The target is the copper chaperone PCu(A)C from Oleiagrimonas sp.

Target sequence: MITRLALLALVAWATSGLAHAGVSAPLQVHDAWIRVLPGALPNAGYAILTNPGNQEVKLVAARSNAYARVMLHESSESGGISRMHAVDHLSVPAHGSVRLAPGGYHLMLMHAVHPVKIGSRVTITLRFADGRTQDASFLARPANASGVND

Starting minibinder: MLTREERRARVKEMSRELSYDEETGTTEWRSTGAASPAAREALEMLIYAFIAEEEDFTLEELDEIERILEKEPGVREVAREVLAQAREEVEARQ

Co-folded model of the target and the binder:
């Protein structure tokens, strides 16, 4: 099954002869899930983003047909004070990983187009500073979930 | 029915532990005890929906939100203050 994953994206690369270039590899997205919250509350998207490539990757936007708006947010806590705010980008270092997790970076998923069913998969399209996009499948979980499996 | 300005002002006045900065879009609040990151984030979502987006809720939705938030002491008190204002707003419309 390796040929299916590599065929569409890597065939174009192979024909261009860029085998030695420092072109960014796709991010590996694992443990991708959405915390579904009641009513008009935004939902939250989480995942582990791993960059196997030699160049930093900057996530600058995301979208989904399931939501009217997606924003990148950061939550933090220091000295008993909790804060949340939008951020313009998230950098994933070369050979590094970044978590979108409760209490840190997350996708803020606004105004679901239809009610999101627990157990369904939602496609979120990630967009990077270099103009590339990448789809990822996020598992919808109930409000009391702590991850993909709990 | 309260206007957006009145609703936001009442929330700001109800809790010394809660603020929303319109210029930065930052929500800020002080935990009174331990709270999981998930619970803190759910409270932040409620504050954002109620204050920044001026969303409407049903009483059933507010009950469900309260069940999610009341279990954790560090968020429960602030959550109750925000939810009380939201319930009053719904009841005033009826």
């Amino acid at each position: 099954m390796i040929t299916r994953l590599a065929l569409l994206a890597l065939v174009a690369w192979a024909t261009s002869g860029l085998a030695h270039a420092g072109v960014s590899a796709p991010l590996q997205v694992h443990d991708a899930w959405i915390r579904v919250l009641p009513g008009a509350l935004p939902n939250a998207g989480y995942a582990i983003l791993t960059n196997p490539g030699n160049q930093e990757v900057k996530l600058v936007a995301a979208r989904s047909n399931a939501y009217a708006r997606v924003m990148l947010h950061e939550s933090s806590e220091s000295g008993g004070i909790s804060r949340m705010h939008a951020v313009d980008h998230l950098s994933v270092p070369a050979h590094g990983s970044v978590r979108l997790a409760p209490g840190g970076y997350h996708l803020m998923l606004m105004h679901a187009v239809h009610p999101v069913k627990i157990g369904s998969r939602v496609t979120i399209t990630l967009r990077f500073a270099d103009g590339r996009t990448q789809d990822a499948s996020f598992l919808a979980r109930p409000a009391n979930a702590s991850g993909v499996n709990d | 029915m309260l206007t957006r300005e009145e609703r936001r002002a009442r929330v700001k006045e109800m809790s010394r532990e809660l603020s929303y900065d319109e210029e930065t879009g930052t929500t800020e609040w002080r935990s009174t005890g331990a709270a999981s990151p998930a619970a803190r984030e759910a409270l932040e979502m409620l504050i954002y929906a109620f204050i920044a987006e001026e969303e409407d809720f049903t009483l059933e939705e507010l009950d469900e939100i309260e069940r999610i938030l009341e279990k954790e002491p560090g968020v429960r008190e602030v959550a109750r203050e925000v939810l009380a204002q939201a319930r009053e707003e719904v009841e005033a419309r009826q």

All structures and changes in binding here are predictions, not measurements.

## Mutant 1: positions 28, 37, 41, 48

If we change the binder's glutamate 28 to proline, proline 37 to glutamine, glutamate 41 to tryptophan and tyrosine 48 to phenylalanine, the target is predicted to find it a far looser partner. Originally, Glu28 forms a salt bridge with the target's Arg83, while Glu41 hydrogen-bonds to its Tyr46 and His106, and Tyr48 to its Arg69. The mutant cannot be placed reliably, but its new side chains are poorly equipped for those bonds, and proline may distort the binder's second strand. The starting design remains the current lead.

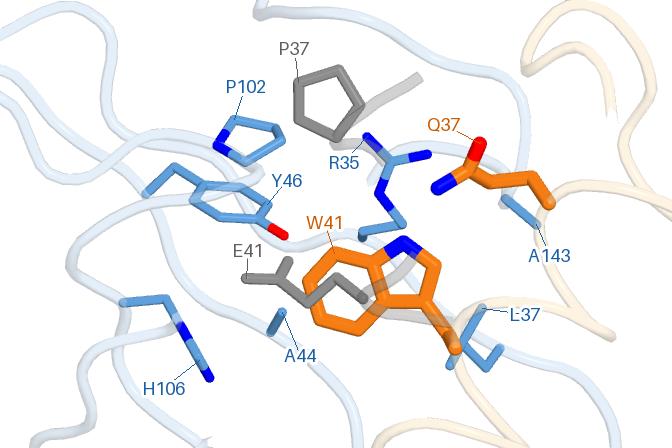
Glutamate 41 to tryptophan and proline 37 to glutamine, with old side chains gray, new ones orange, and target residues including Tyr46, Pro102 and His106 blue. These views use one predicted model apiece and draw its polar contacts as dashes; only those that persist from model to model count as bonds in the text.

## Mutant 2: positions 29, 38, 44

Changing tryptophan 29 to phenylalanine, alanine 38 to glycine and glutamate 44 to glycine strengthens predicted binding. Phe29 keeps the backbone pairing with target Ser82, and Gly38 gains a backbone hydrogen bond to target Arg35. The binder's Glu41 takes over Glu44's bond to target Ser75. No single edit can claim the credit, and all three carry forward into the current lead.

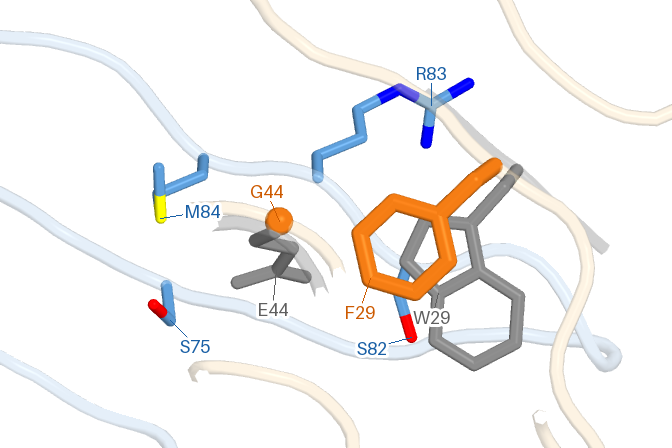
Tryptophan 29 to phenylalanine and glutamate 44 to glycine, near target Ser75, Ser82 and Met84.

## Mutant 3: positions 28, 39, 41, 45

Switching glutamate 28 to lysine, alanine 39 to leucine, glutamate 41 to methionine and methionine 45 to leucine is expected to impair binding severely. Lys28 replaces the salt bridge to target Arg83 with a like charge. Perhaps more importantly, methionine cannot reproduce Glu41's hydrogen bonds to target Tyr46, Ser75 and Gly103.

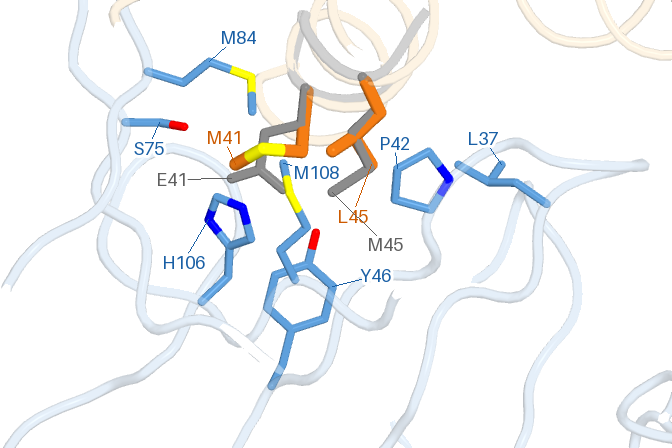
Glutamate 41 to methionine and methionine 45 to leucine, near target Tyr46, Met84 and His106.

## Mutant 4: positions 29, 41, 71

If we edit phenylalanine 29 to tyrosine, glutamate 41 to tyrosine and lysine 71 to serine, the modelled binder becomes a looser partner. Tyr29 keeps the same contacts, and position 71 has no lasting ones. Tyr41 packs broadly and bonds to the backbone of target Pro42 and Asn43, but apparently this does not replace glutamate's polar network.

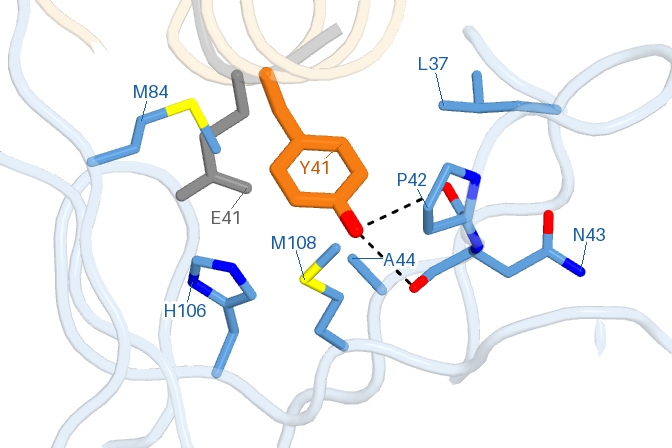
Glutamate 41 to tyrosine, near target Pro42, Asn43 and His106.

## Mutant 5: positions 49, 53, 57

Changing alanine 49 to phenylalanine, glutamate 53 to proline and phenylalanine 57 to tryptophan greatly weakens predicted binding. No trustworthy complex emerges, so explanations are tentative. Proline cannot keep Glu53's salt bridge to target Arg69 and may disturb its helix, while the larger rings could crowd the target loop from Ala40 to Pro42.

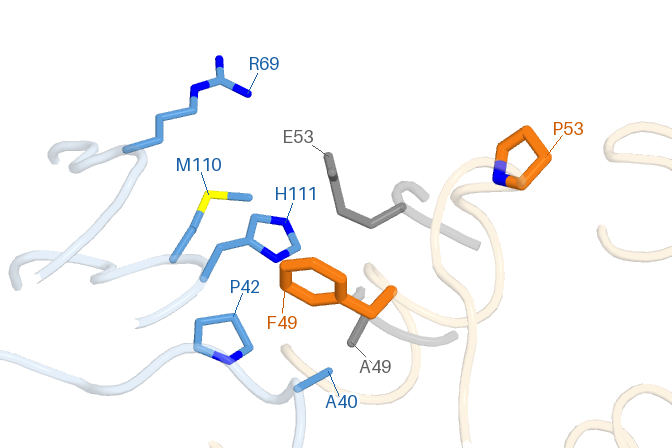
Alanine 49 to phenylalanine and glutamate 53 to proline, near target Pro42, Arg69 and Met110.

## Mutant 6: positions 31, 38, 57

Taking serine 31 to glycine, glycine 38 to alanine and phenylalanine 57 to valine is expected to impair binding sharply. The backbone bonds at 31 and 38 survive. However, Gly31 lacks the hydroxyl that reached target Ser82, and the shorter Val57 loses hold of target Ala40 and Leu41. Either loss could matter.

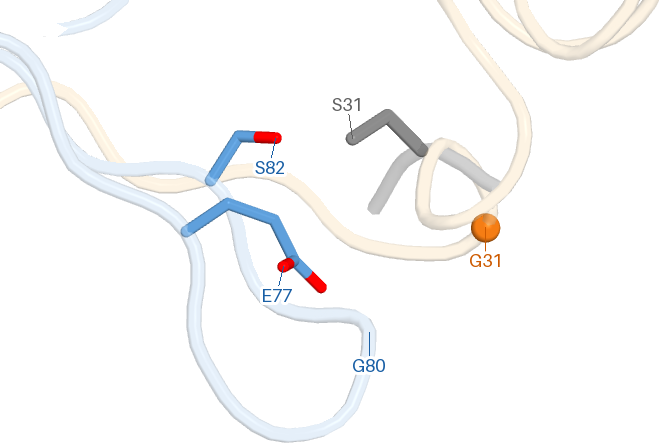
Serine 31 to glycine, near target Glu77, Gly80 and Ser82.

## Mutant 7: positions 29, 42, 44

If we change phenylalanine 29 to serine, alanine 42 to valine and glycine 44 to leucine, the target is predicted to find it much the same partner. Ser29 still pairs with the backbone of target Ser82 but no longer packs there. Val42 meets target Leu37, and Leu44 rests against target Ser82, Arg83 and Met84. Gains and losses may cancel, and the current lead stays mutant 2.

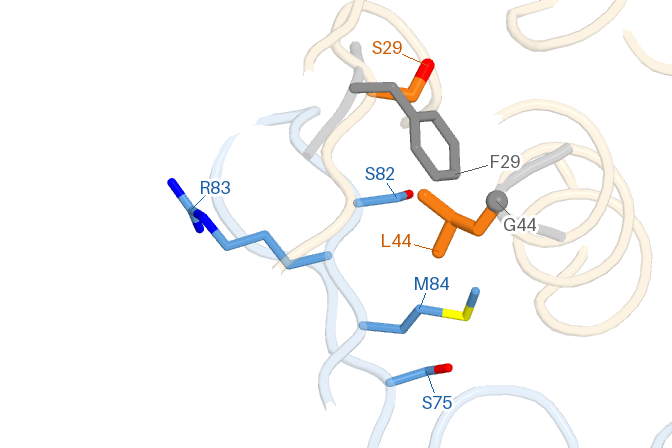
Phenylalanine 29 to serine and glycine 44 to leucine, near target Ser82, Arg83 and Met84.

## Mutant 8: positions 29, 41, 53

Editing phenylalanine 29 to methionine, glutamate 41 to glutamine and glutamate 53 to glutamine greatly weakens computed binding. Met29 preserves its predecessor's contacts, and Gln41 hydrogen-bonds to target Tyr46 and His106, but Gln53 loses the salt bridge to target Arg69. Since glutamine is a neutral look-alike of glutamate, charge may matter at one or both sites.

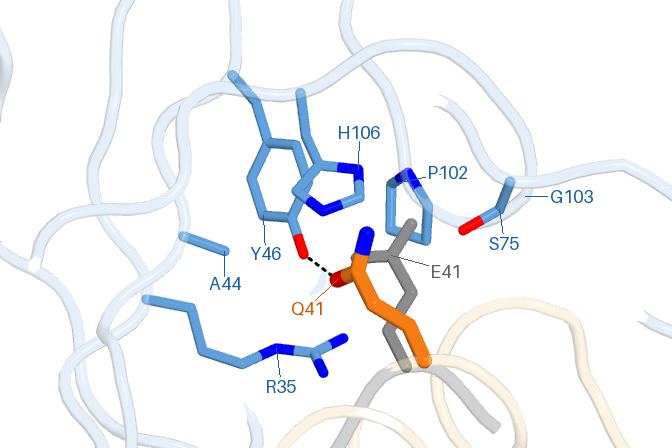
Glutamate 41 to glutamine, near target Tyr46, Ser75 and His106.

## Mutant 9: positions 30, 38, 57

Changing arginine 30 to threonine, glycine 38 to glutamine and phenylalanine 57 to methionine is expected to impair binding. Position 30 only grazes the target either way, and Gln38 adds packing against target Arg35 and Pro102. Met57 keeps target Leu41 but loses Ala40, hinting that a flexible chain covers this loop less well than a ring.

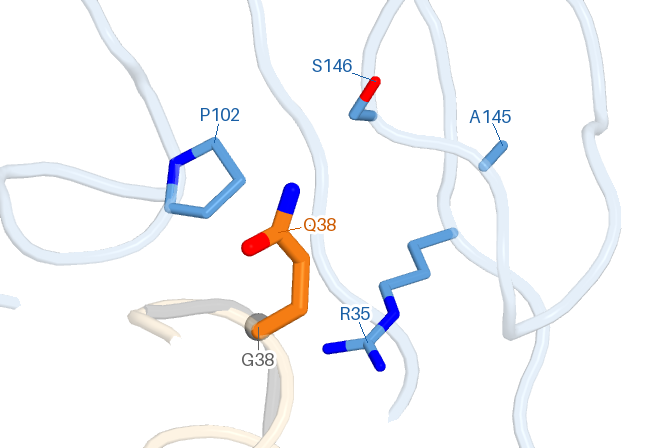
Glycine 38 to glutamine, near target Arg35 and Pro102.

## Mutant 10: positions 41, 57, 65, 71

If we switch glutamate 41 to tyrosine, phenylalanine 57 to lysine, isoleucine 65 to proline and lysine 71 to glutamate, the prediction is a far looser partner. How it would sit is uncertain. In the current lead, Phe57 and Ile65 both cover target Leu41. A charge and a helix-breaking proline plausibly spoil that hydrophobic patch, on top of losing Glu41.

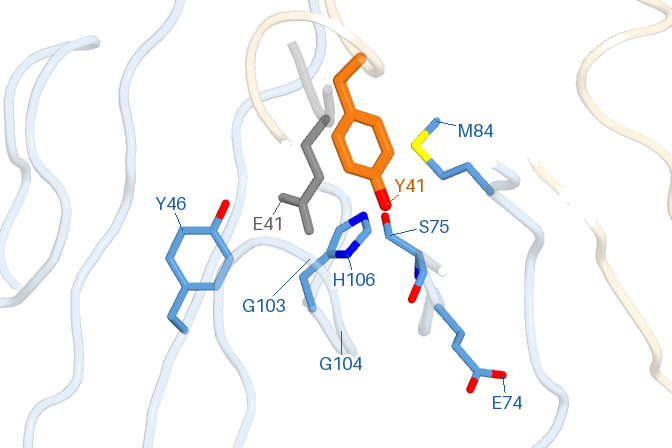
Glutamate 41 to tyrosine, overlaid on the current lead's pose near target Tyr46, Ser75 and His106.

## Mutant 11: positions 42, 55, 61

Changing alanine 42 to glycine, glutamate 55 to leucine and glutamate 61 to aspartate sharply weakens modelled binding. Asp61 still touches target Gly39, but Leu55 gives up both the contact with target Ala40 and the hydrogen bond to target His111. That may explain the drop, though Gly42 could also destabilize the binder's helix.

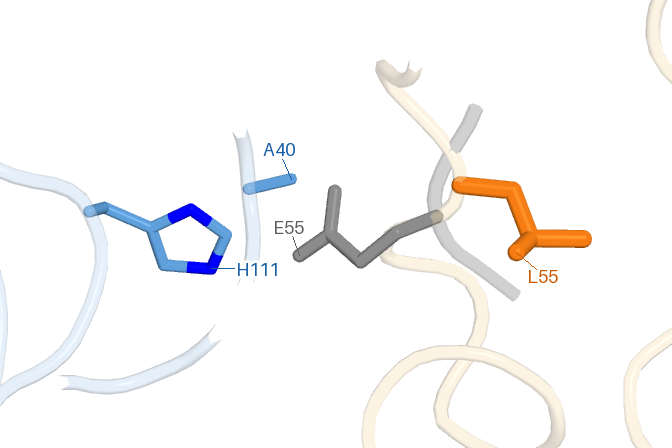
Glutamate 55 to leucine, near target Ala40 and His111.

## Mutant 12: positions 37, 41, 53, 61

Taking proline 37 to aspartate, glutamate 41 to leucine, glutamate 53 to arginine and glutamate 61 to arginine is expected to impair binding severely. Without a dependable structure, we can only reason from chemistry. Leucine's side chain cannot hydrogen-bond to target Tyr46, and Arg53 would put a positive charge where target Arg69 had an acidic partner.

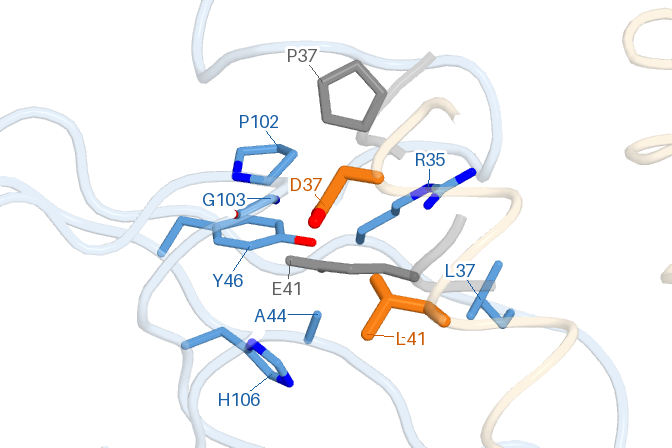
Glutamate 41 to leucine and proline 37 to aspartate, overlaid on the current lead's pose near target Tyr46 and Pro102.

## Mutant 13: positions 29, 45, 64

If we edit phenylalanine 29 to leucine, methionine 45 to isoleucine and glutamate 64 to leucine, the target is predicted to find it a much looser partner. The new contacts are too uncertain to read. Met45 had nestled among target Pro42, Ala44 and Met84, where branched isoleucine may fit poorly, but the other edits could equally disturb contacts with target Ser82 and Pro38.

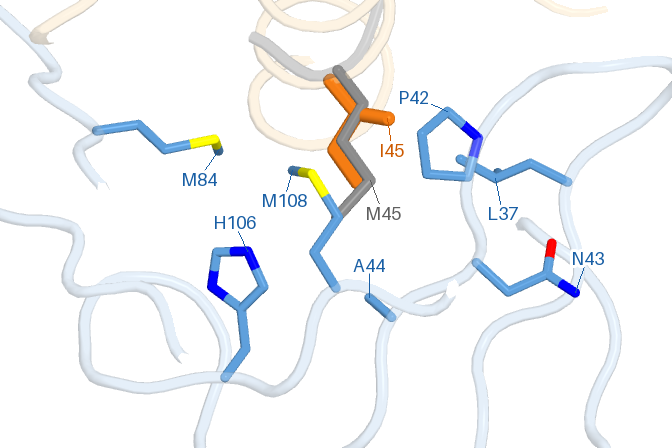
Methionine 45 to isoleucine, near target Pro42, Ala44 and Met84.

## Mutant 14: positions 27, 28, 37, 68

Changing threonine 27 to valine, glutamate 28 to arginine, proline 37 to aspartate and isoleucine 68 to phenylalanine strengthens predicted binding. Val27 keeps its backbone bond to target Met84 and adds hydrophobic packing there. Asp37 still meets target Pro102, and Phe68 still meets target Pro38 and Ala143. Elsewhere, the binder's Arg40 gains a salt bridge to target Glu77, while Glu41 trades its bonds to target Ser75 and Gly103 for packing against target Arg35 and Ala44.

Arg28 sits beside the target's positive Arg83, so the old salt bridge appears dispensable. All four edits enter the current lead, their separate contributions unknown.

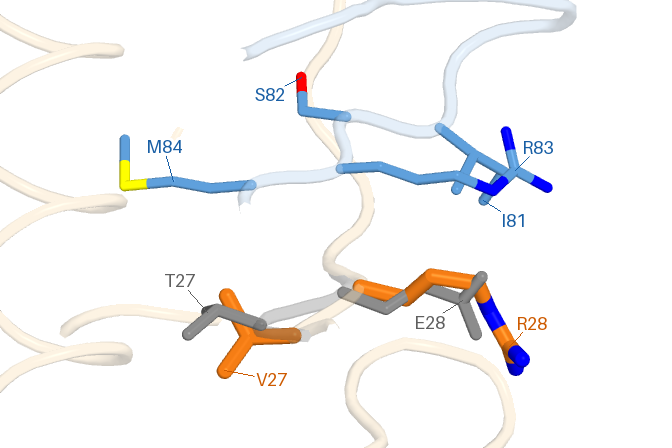
Glutamate 28 to arginine and threonine 27 to valine, near target Ile81, Arg83 and Met84.

## Mutant 15: positions 27, 48, 65

Switching valine 27 to tryptophan, tyrosine 48 to methionine and isoleucine 65 to tryptophan is expected to impair binding greatly. No convincing placement is found. Tyr48 had laid its ring against target Met71, His73, Met84 and Met108. Methionine may cover that surface poorly, and the tryptophans may be too bulky beside target Met84 and Leu41.

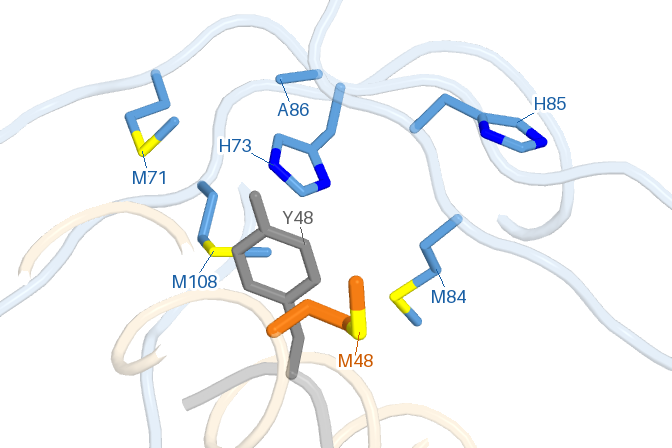
Tyrosine 48 to methionine, near target Met71, His73, Met84 and Met108.

## What this target wants

The best design overall is mutant 14, which also carries the edits of mutant 2.

Final sequence: MLTREERRARVKEMSRELSYDEETGTVRFRSTGAASDGAREALGMLIYAFIAEEEDFTLEELDEIERFLEKEPGVREVAREVLAQAREEVEARQ

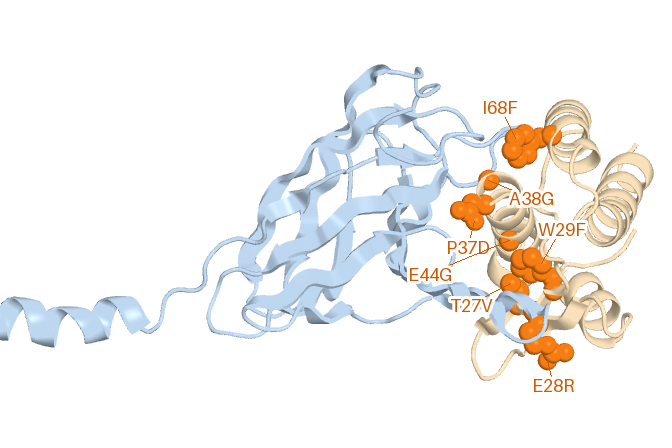
The final complex, with the target pale blue, the binder pale orange and side chains that differ from the start as orange spheres.

Every mutant combines edits, so preferences at single positions are inferences. The predictions favor a binder whose backbone at 27, 29 and 31 pairs with target Met84, Ser82 and Gly80, with valine, phenylalanine and serine as the respective side chains. Position 28 can apparently carry either charge.

They also favor Met45 and Tyr48 on the target's methionine-rich face, and hydrophobic Phe57, Ile65 and Phe68 along its loop from Pro38 to Leu41. Binder glutamates at 41, 53 and 55 supply polar anchors to target Tyr46, Arg69 and His111, respectively. Every mutant that replaces one of them is predicted to bind less well.

Beyond keeping those glutamates and Phe57, the predictions argue against new prolines in the binder's strand or helices, and against much bulkier side chains at 27, 49 and 65.